The starting design is a nanobody that sits against a mostly helical surface of an EthD domain-containing protein from Mycosphaerellales, with CDR2 at the heart of the interface. All structures and binding outcomes described here are computed predictions, not laboratory measurements.

Target: MVYQFMVFAPRKAGITHEYFKQRYERHMQMIEGLCKGAEPLSHTRFYPIHDSNTDKPVLLAGEPGENDYSTIVLMEFQDEAAFQRFYQSLLTEEANDKILADEAGFWERKGMKAFAVESCKTWGS

Starting nanobody: QVQLQESGGGLVQAGGSLRLSCAAAGRTDSTYNYGWFRQAPGKEREFVGTMAGLWGITYYADSVKGRFIISRDNAKNTVYLQMNSLKPEDTAVYYCAAGKGKVDVPSSYAYWGQGTQVTVSS

Numbering is sequential along each chain, not by an antibody scheme. In CDR2, A52, L54, W55 and I57 gather around target Y87, while Y59 rests on target Q84 and the G53 backbone hydrogen-bonds to target R109. T31 in CDR1 meets target N96 and L100, and K100 in CDR3 forms a salt bridge with target D97.

## S30D/T31A/L54M/G101D

What does S30D/T31A/L54M/G101D, spanning all three CDRs, do to the nanobody?

Predicted affinity rises, and this design becomes the incumbent, the best so far and the base for further mutations. Flexible M54 keeps most of leucine's hydrophobic contacts, but its backbone bonds to target N96 and R109 instead of Y87. The A52 and W55 backbones now bond to that tyrosine.

D30 gains contact with target L100, A31 retains the backbone bond to target N96, and D101 only grazes the surface. The rearranged CDR2 may explain the gain, though no mutation is tested alone.

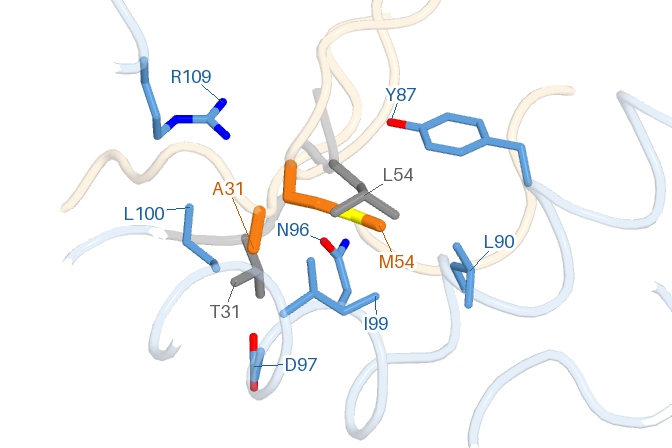
L54M and T31A near target Y87, N96, L100 and R109, with old side chains gray, new ones orange and target residues blue. Each close-up shows one of several predicted models, with close polar atoms joined by dashes; some don't hold up in repeat predictions, and the text doesn't count them.

## V103I

How does the design fare with V103I in CDR3?

It is expected to be a weaker binder, so V103 stays. Either side chain merely brushes target Q88 and L91. The cost may be indirect: D30 leaves target L100, and M54 loses its contact with target L90 and its bond to target N96, although W55 gains some packing.

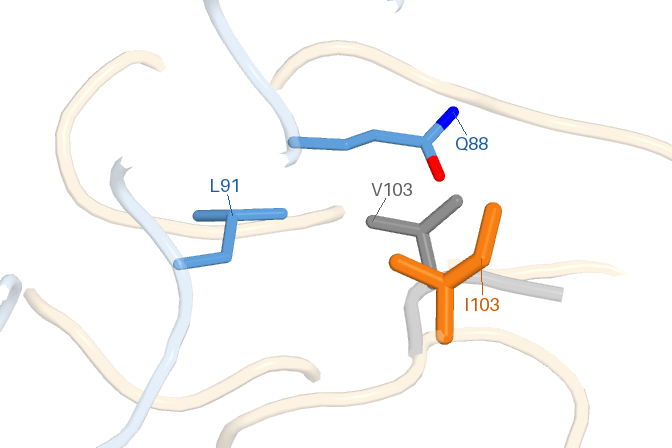
V103I beside target Q88 and L91.

## G53N/G56R

What happens when G53N/G56R replaces two CDR2 glycines?

Predicted affinity falls sharply, and the design cannot be placed reliably on the target. In the incumbent, G53 lies near target Y87, L91 and N96, and the G56 backbone bonds to target Y87. The loop may need glycine's small size or backbone freedom.

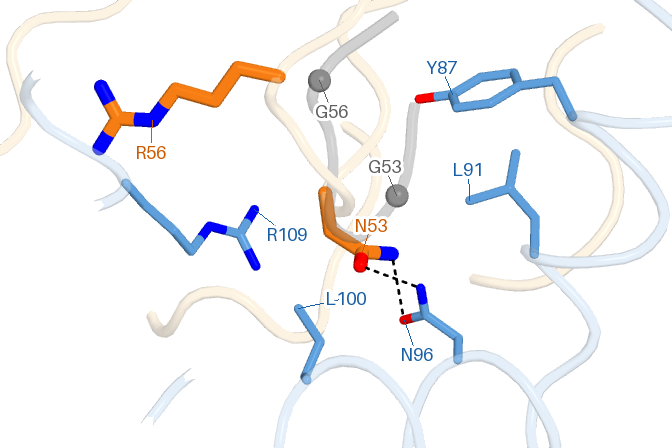
G53N and G56R with target Y87, L91 and N96.

## A31V/I57L/Y59R/K100T

Where does A31V/I57L/Y59R/K100T lead?

To a much weaker predicted binder, with no dependable binding geometry. Threonine cannot reproduce the salt bridges from K100 to target E93 and D97. The mutations also alter I57 and Y59, which both lie against target Y87, so the blame could be shared.

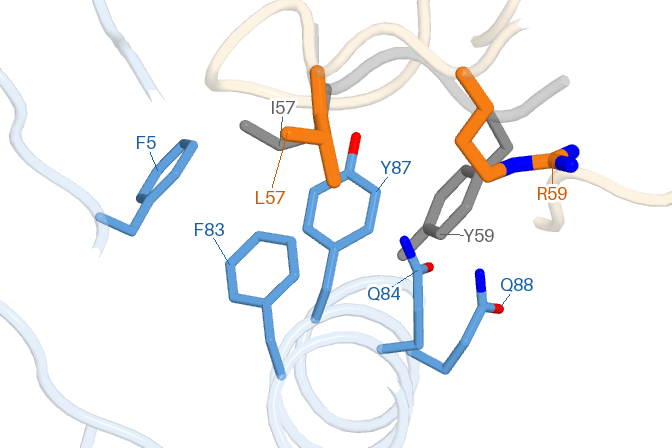
I57L and Y59R near target F5, F83, Q84 and Y87.

## G56A/D101Y

How does G56A/D101Y compare with the incumbent?

Predicted affinity falls, and neither mutation is kept. Y101 makes contacts that aspartate lacks, lying along target T92, E93, N96 and D97 and hydrogen-bonding to the last. However, the backbone bonds from positions 52 and 56 to target Y87 disappear, as does that from A31 to target N96. These losses may outweigh the gains, even with M54 bonding to target Y87.

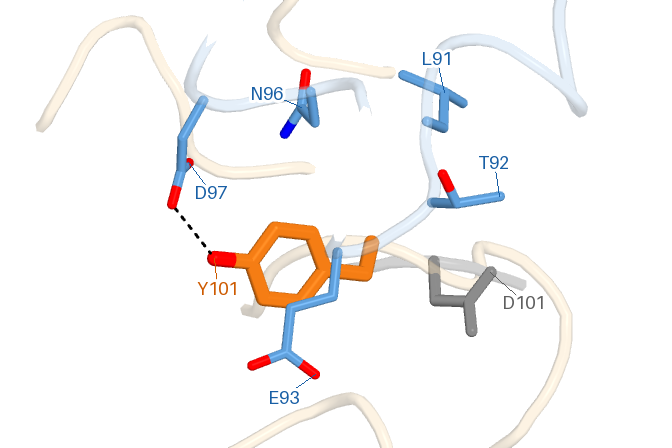
D101Y alongside target T92, E93, N96 and D97.

## D30E

What comes of lengthening a CDR1 acid with D30E?

Predicted affinity is essentially unchanged, and D30 stays. Glutamate keeps the contact with target L100 and reaches target R109 for a salt bridge, but W55 loses packing against target I99 and E103. The effects may cancel.

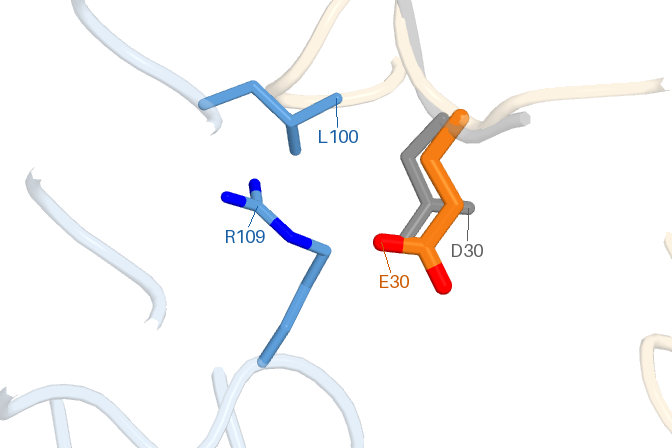
D30E beside target L100 and R109.

## D30F/A31G/N33K/I57Q

What is the effect of D30F/A31G/N33K/I57Q?

The design is expected to bind far more weakly, and its placement is uncertain. I57 sits among target F5, F83 and Y87, an aromatic patch that probably suits polar glutamine poorly. The CDR1 mutations may also disturb contacts with target N96 and L100.

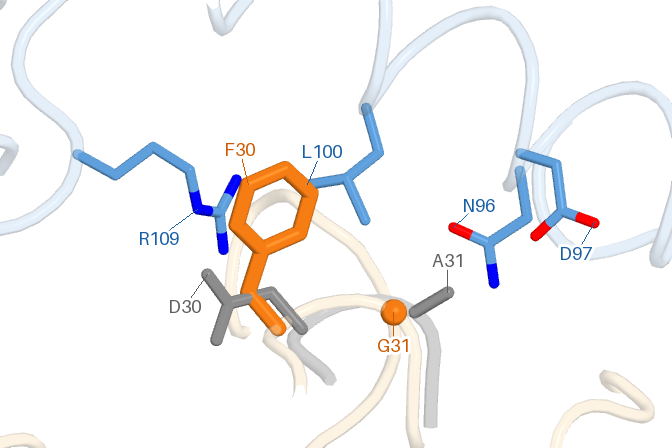
D30F and A31G laid onto the earlier design's pose, near target N96, L100 and R109.

## G53F/W55E

How does the nanobody respond to G53F/W55E in CDR2?

Its predicted affinity drops steeply, leaving no trustworthy complex to inspect. W55 normally nestles against target F86, Y87, L90 and I99 and hydrogen-bonds to target E103. Glutamate would remove that broad ring and bring like charges together, while F53 may crowd the loop.

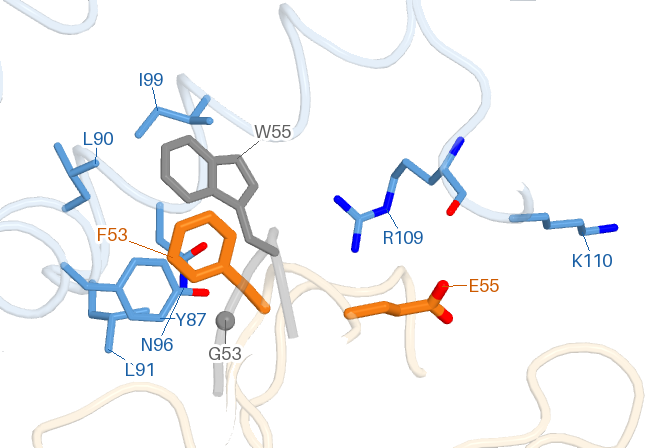
W55E and G53F laid onto the earlier design's pose, near target Y87, L90, L91 and I99.

## K100R

What does exchanging one basic residue for another, K100R, do?

Predicted affinity rises, and R100 joins the incumbent. Lysine forms salt bridges with target E93 and D97. Arginine keeps the bridge to target D97 and still lies against target E93, now hydrogen-bonding to its backbone. Its guanidinium group, with several hydrogen-bond donors, plausibly fits this end of the helix better.

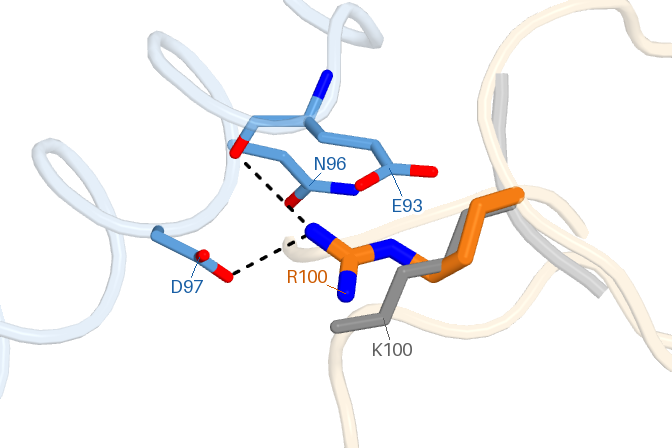
K100R with target E93, N96 and D97.

## D29R

What follows from the CDR1 charge reversal D29R?

A large fall in predicted affinity, with no convincing placement. D29 only skims target L100, so its contacts do not explain the result.

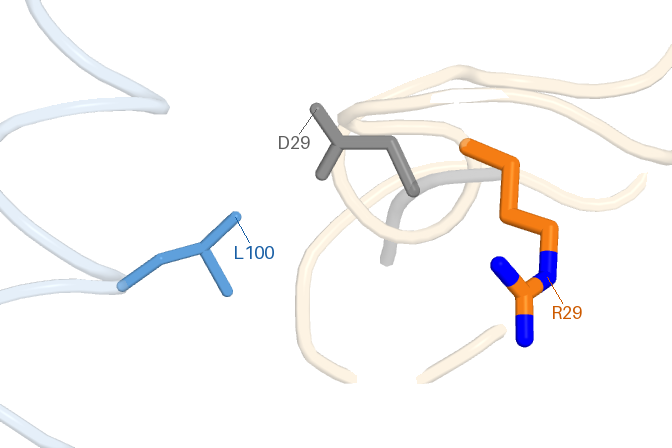
D29R beside target L100.

## A31I/G53L/W55F/I57L

How does the hydrophobic set A31I/G53L/W55F/I57L perform?

It is expected to give a much weaker binder, whose position on the target is unresolved. Phenylalanine cannot supply tryptophan's side-chain hydrogen bond to target E103, and extra bulk at positions 31 and 53 may prevent a close approach to target N96.

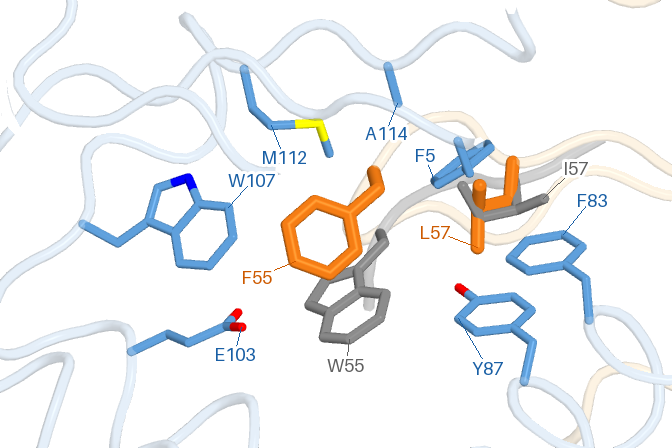
W55F and I57L laid onto the earlier design's pose, near target F5, F83, Y87 and E103.

## G53D/D101Q

Which way does G53D/D101Q move predicted affinity?

Far downward, and no reliable complex emerges. D101 bonds to target Q88 through its backbone, which glutamine could in principle also do. That makes losing G53 the likelier cause, consistent with the earlier replacements there, though none isolates it.

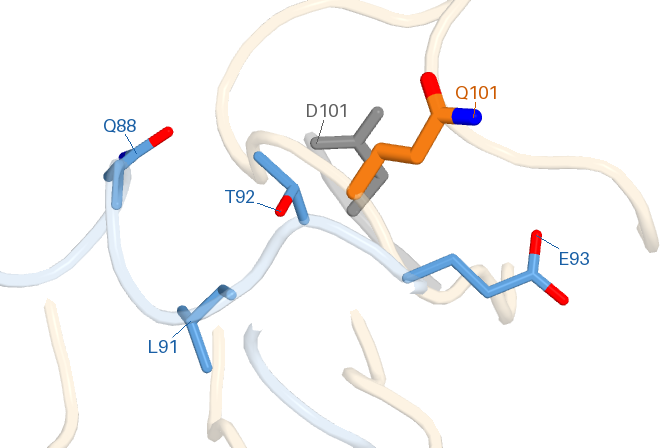
D101Q near target Q88, L91, T92 and E93.

## G56P/I57D/Y59L/K102S

What happens with G56P/I57D/Y59L/K102S?

Predicted affinity plunges, and the binding geometry is again uncertain. Aspartate would put a charge where I57 meets target F5, F83 and Y87, and proline may distort CDR2. The contributions of Y59L and K102S cannot be separated out.

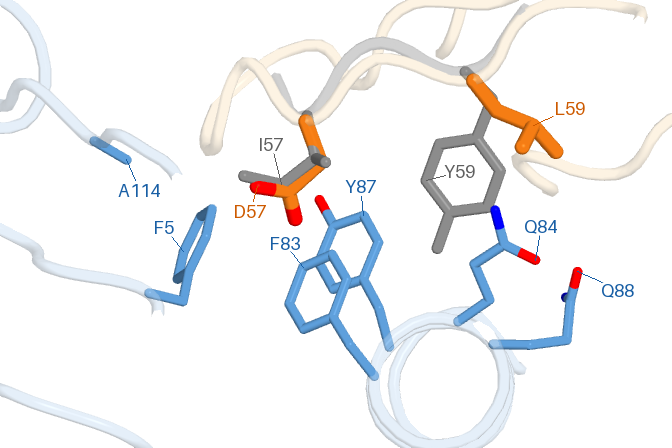
I57D and Y59L laid onto the earlier design's pose, near target F5, F83, Q84 and Y87.

## I57F/Y59L

How does the CDR2 pair I57F/Y59L fare?

The design is expected to be a stronger binder and becomes the incumbent. F57 keeps isoleucine's contacts with target F5, F83 and Y87, reaches target A114, and adds a backbone bond to target Y87. L59 stays on target Q84 while trading target Y87 for F83, and W55 gains target I31 and F86. A ring at position 57 may fill the aromatic patch better, but the credit belongs to the pair.

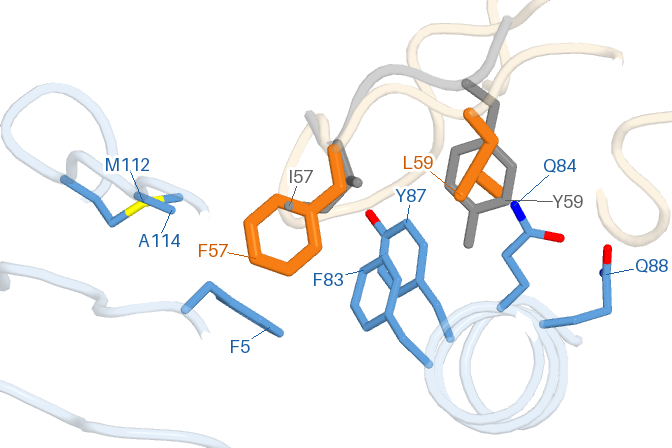
I57F and Y59L among target F5, F83, Q84, Y87 and A114.

## K102D

What does the CDR3 charge reversal K102D do?

Predicted affinity falls, so K102 stays. Lysine rests against target Q88, whereas the shorter aspartate finds no lasting contact. Neighboring D101 also loses its backbone-to-backbone bond with target L91, suggesting that lysine helps seat the loop.

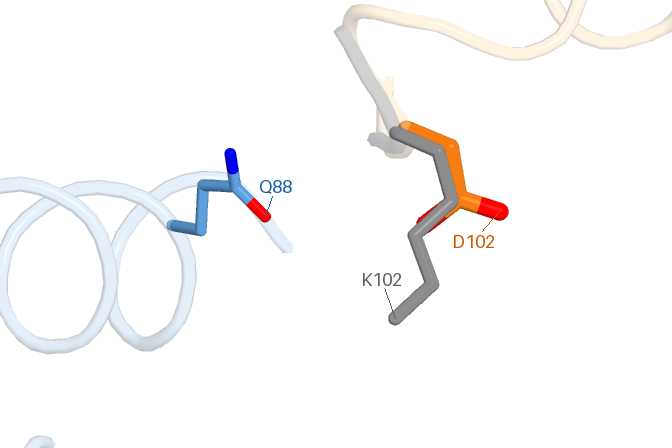
K102D beside target Q88.

## The resulting design

The best design carries S30D/T31A/L54M/I57F/Y59L/K100R/G101D. Its interface is confidently modelled, and it is expected to be a far stronger binder than the start.

Final nanobody: QVQLQESGGGLVQAGGSLRLSCAAAGRTDDAYNYGWFRQAPGKEREFVGTMAGMWGFTLYADSVKGRFIISRDNAKNTVYLQMNSLKPEDTAVYYCAAGRDKVDVPSSYAYWGQGTQVTVSS

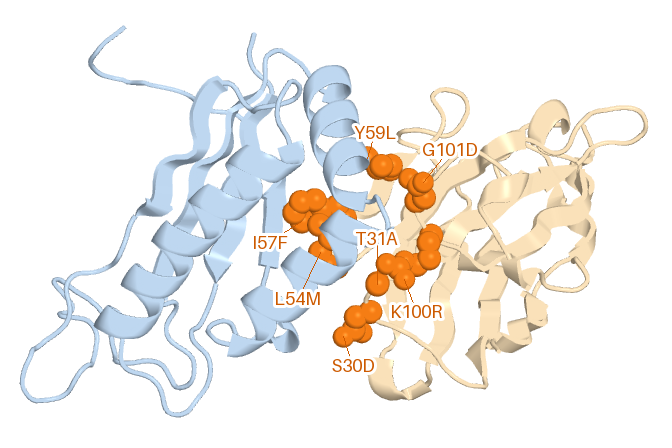
The final complex, with the target pale blue, the binder pale orange and side chains that differ from the start as orange spheres.

What does this target want from a binder?

The predictions favor a hydrophobic CDR2 whose backbone hydrogen-bonds to target Y87. That means flexible M54 against target L90, I99 and L100, tryptophan at 55 to reach target E103, and aromatic F57 paired with L59 around target F83. In CDR3 they favor long basic side chains, arginine at 100 by target E93 and D97 and lysine at 102 by target Q88. Either acid serves at binder position 30, near target R109.

They disfavor D29R, K102D and V103I, each tested alone. Designs that replace G53, W55 or G56, or make position 57 polar, also lose predicted affinity, although that evidence comes entirely from combined mutations.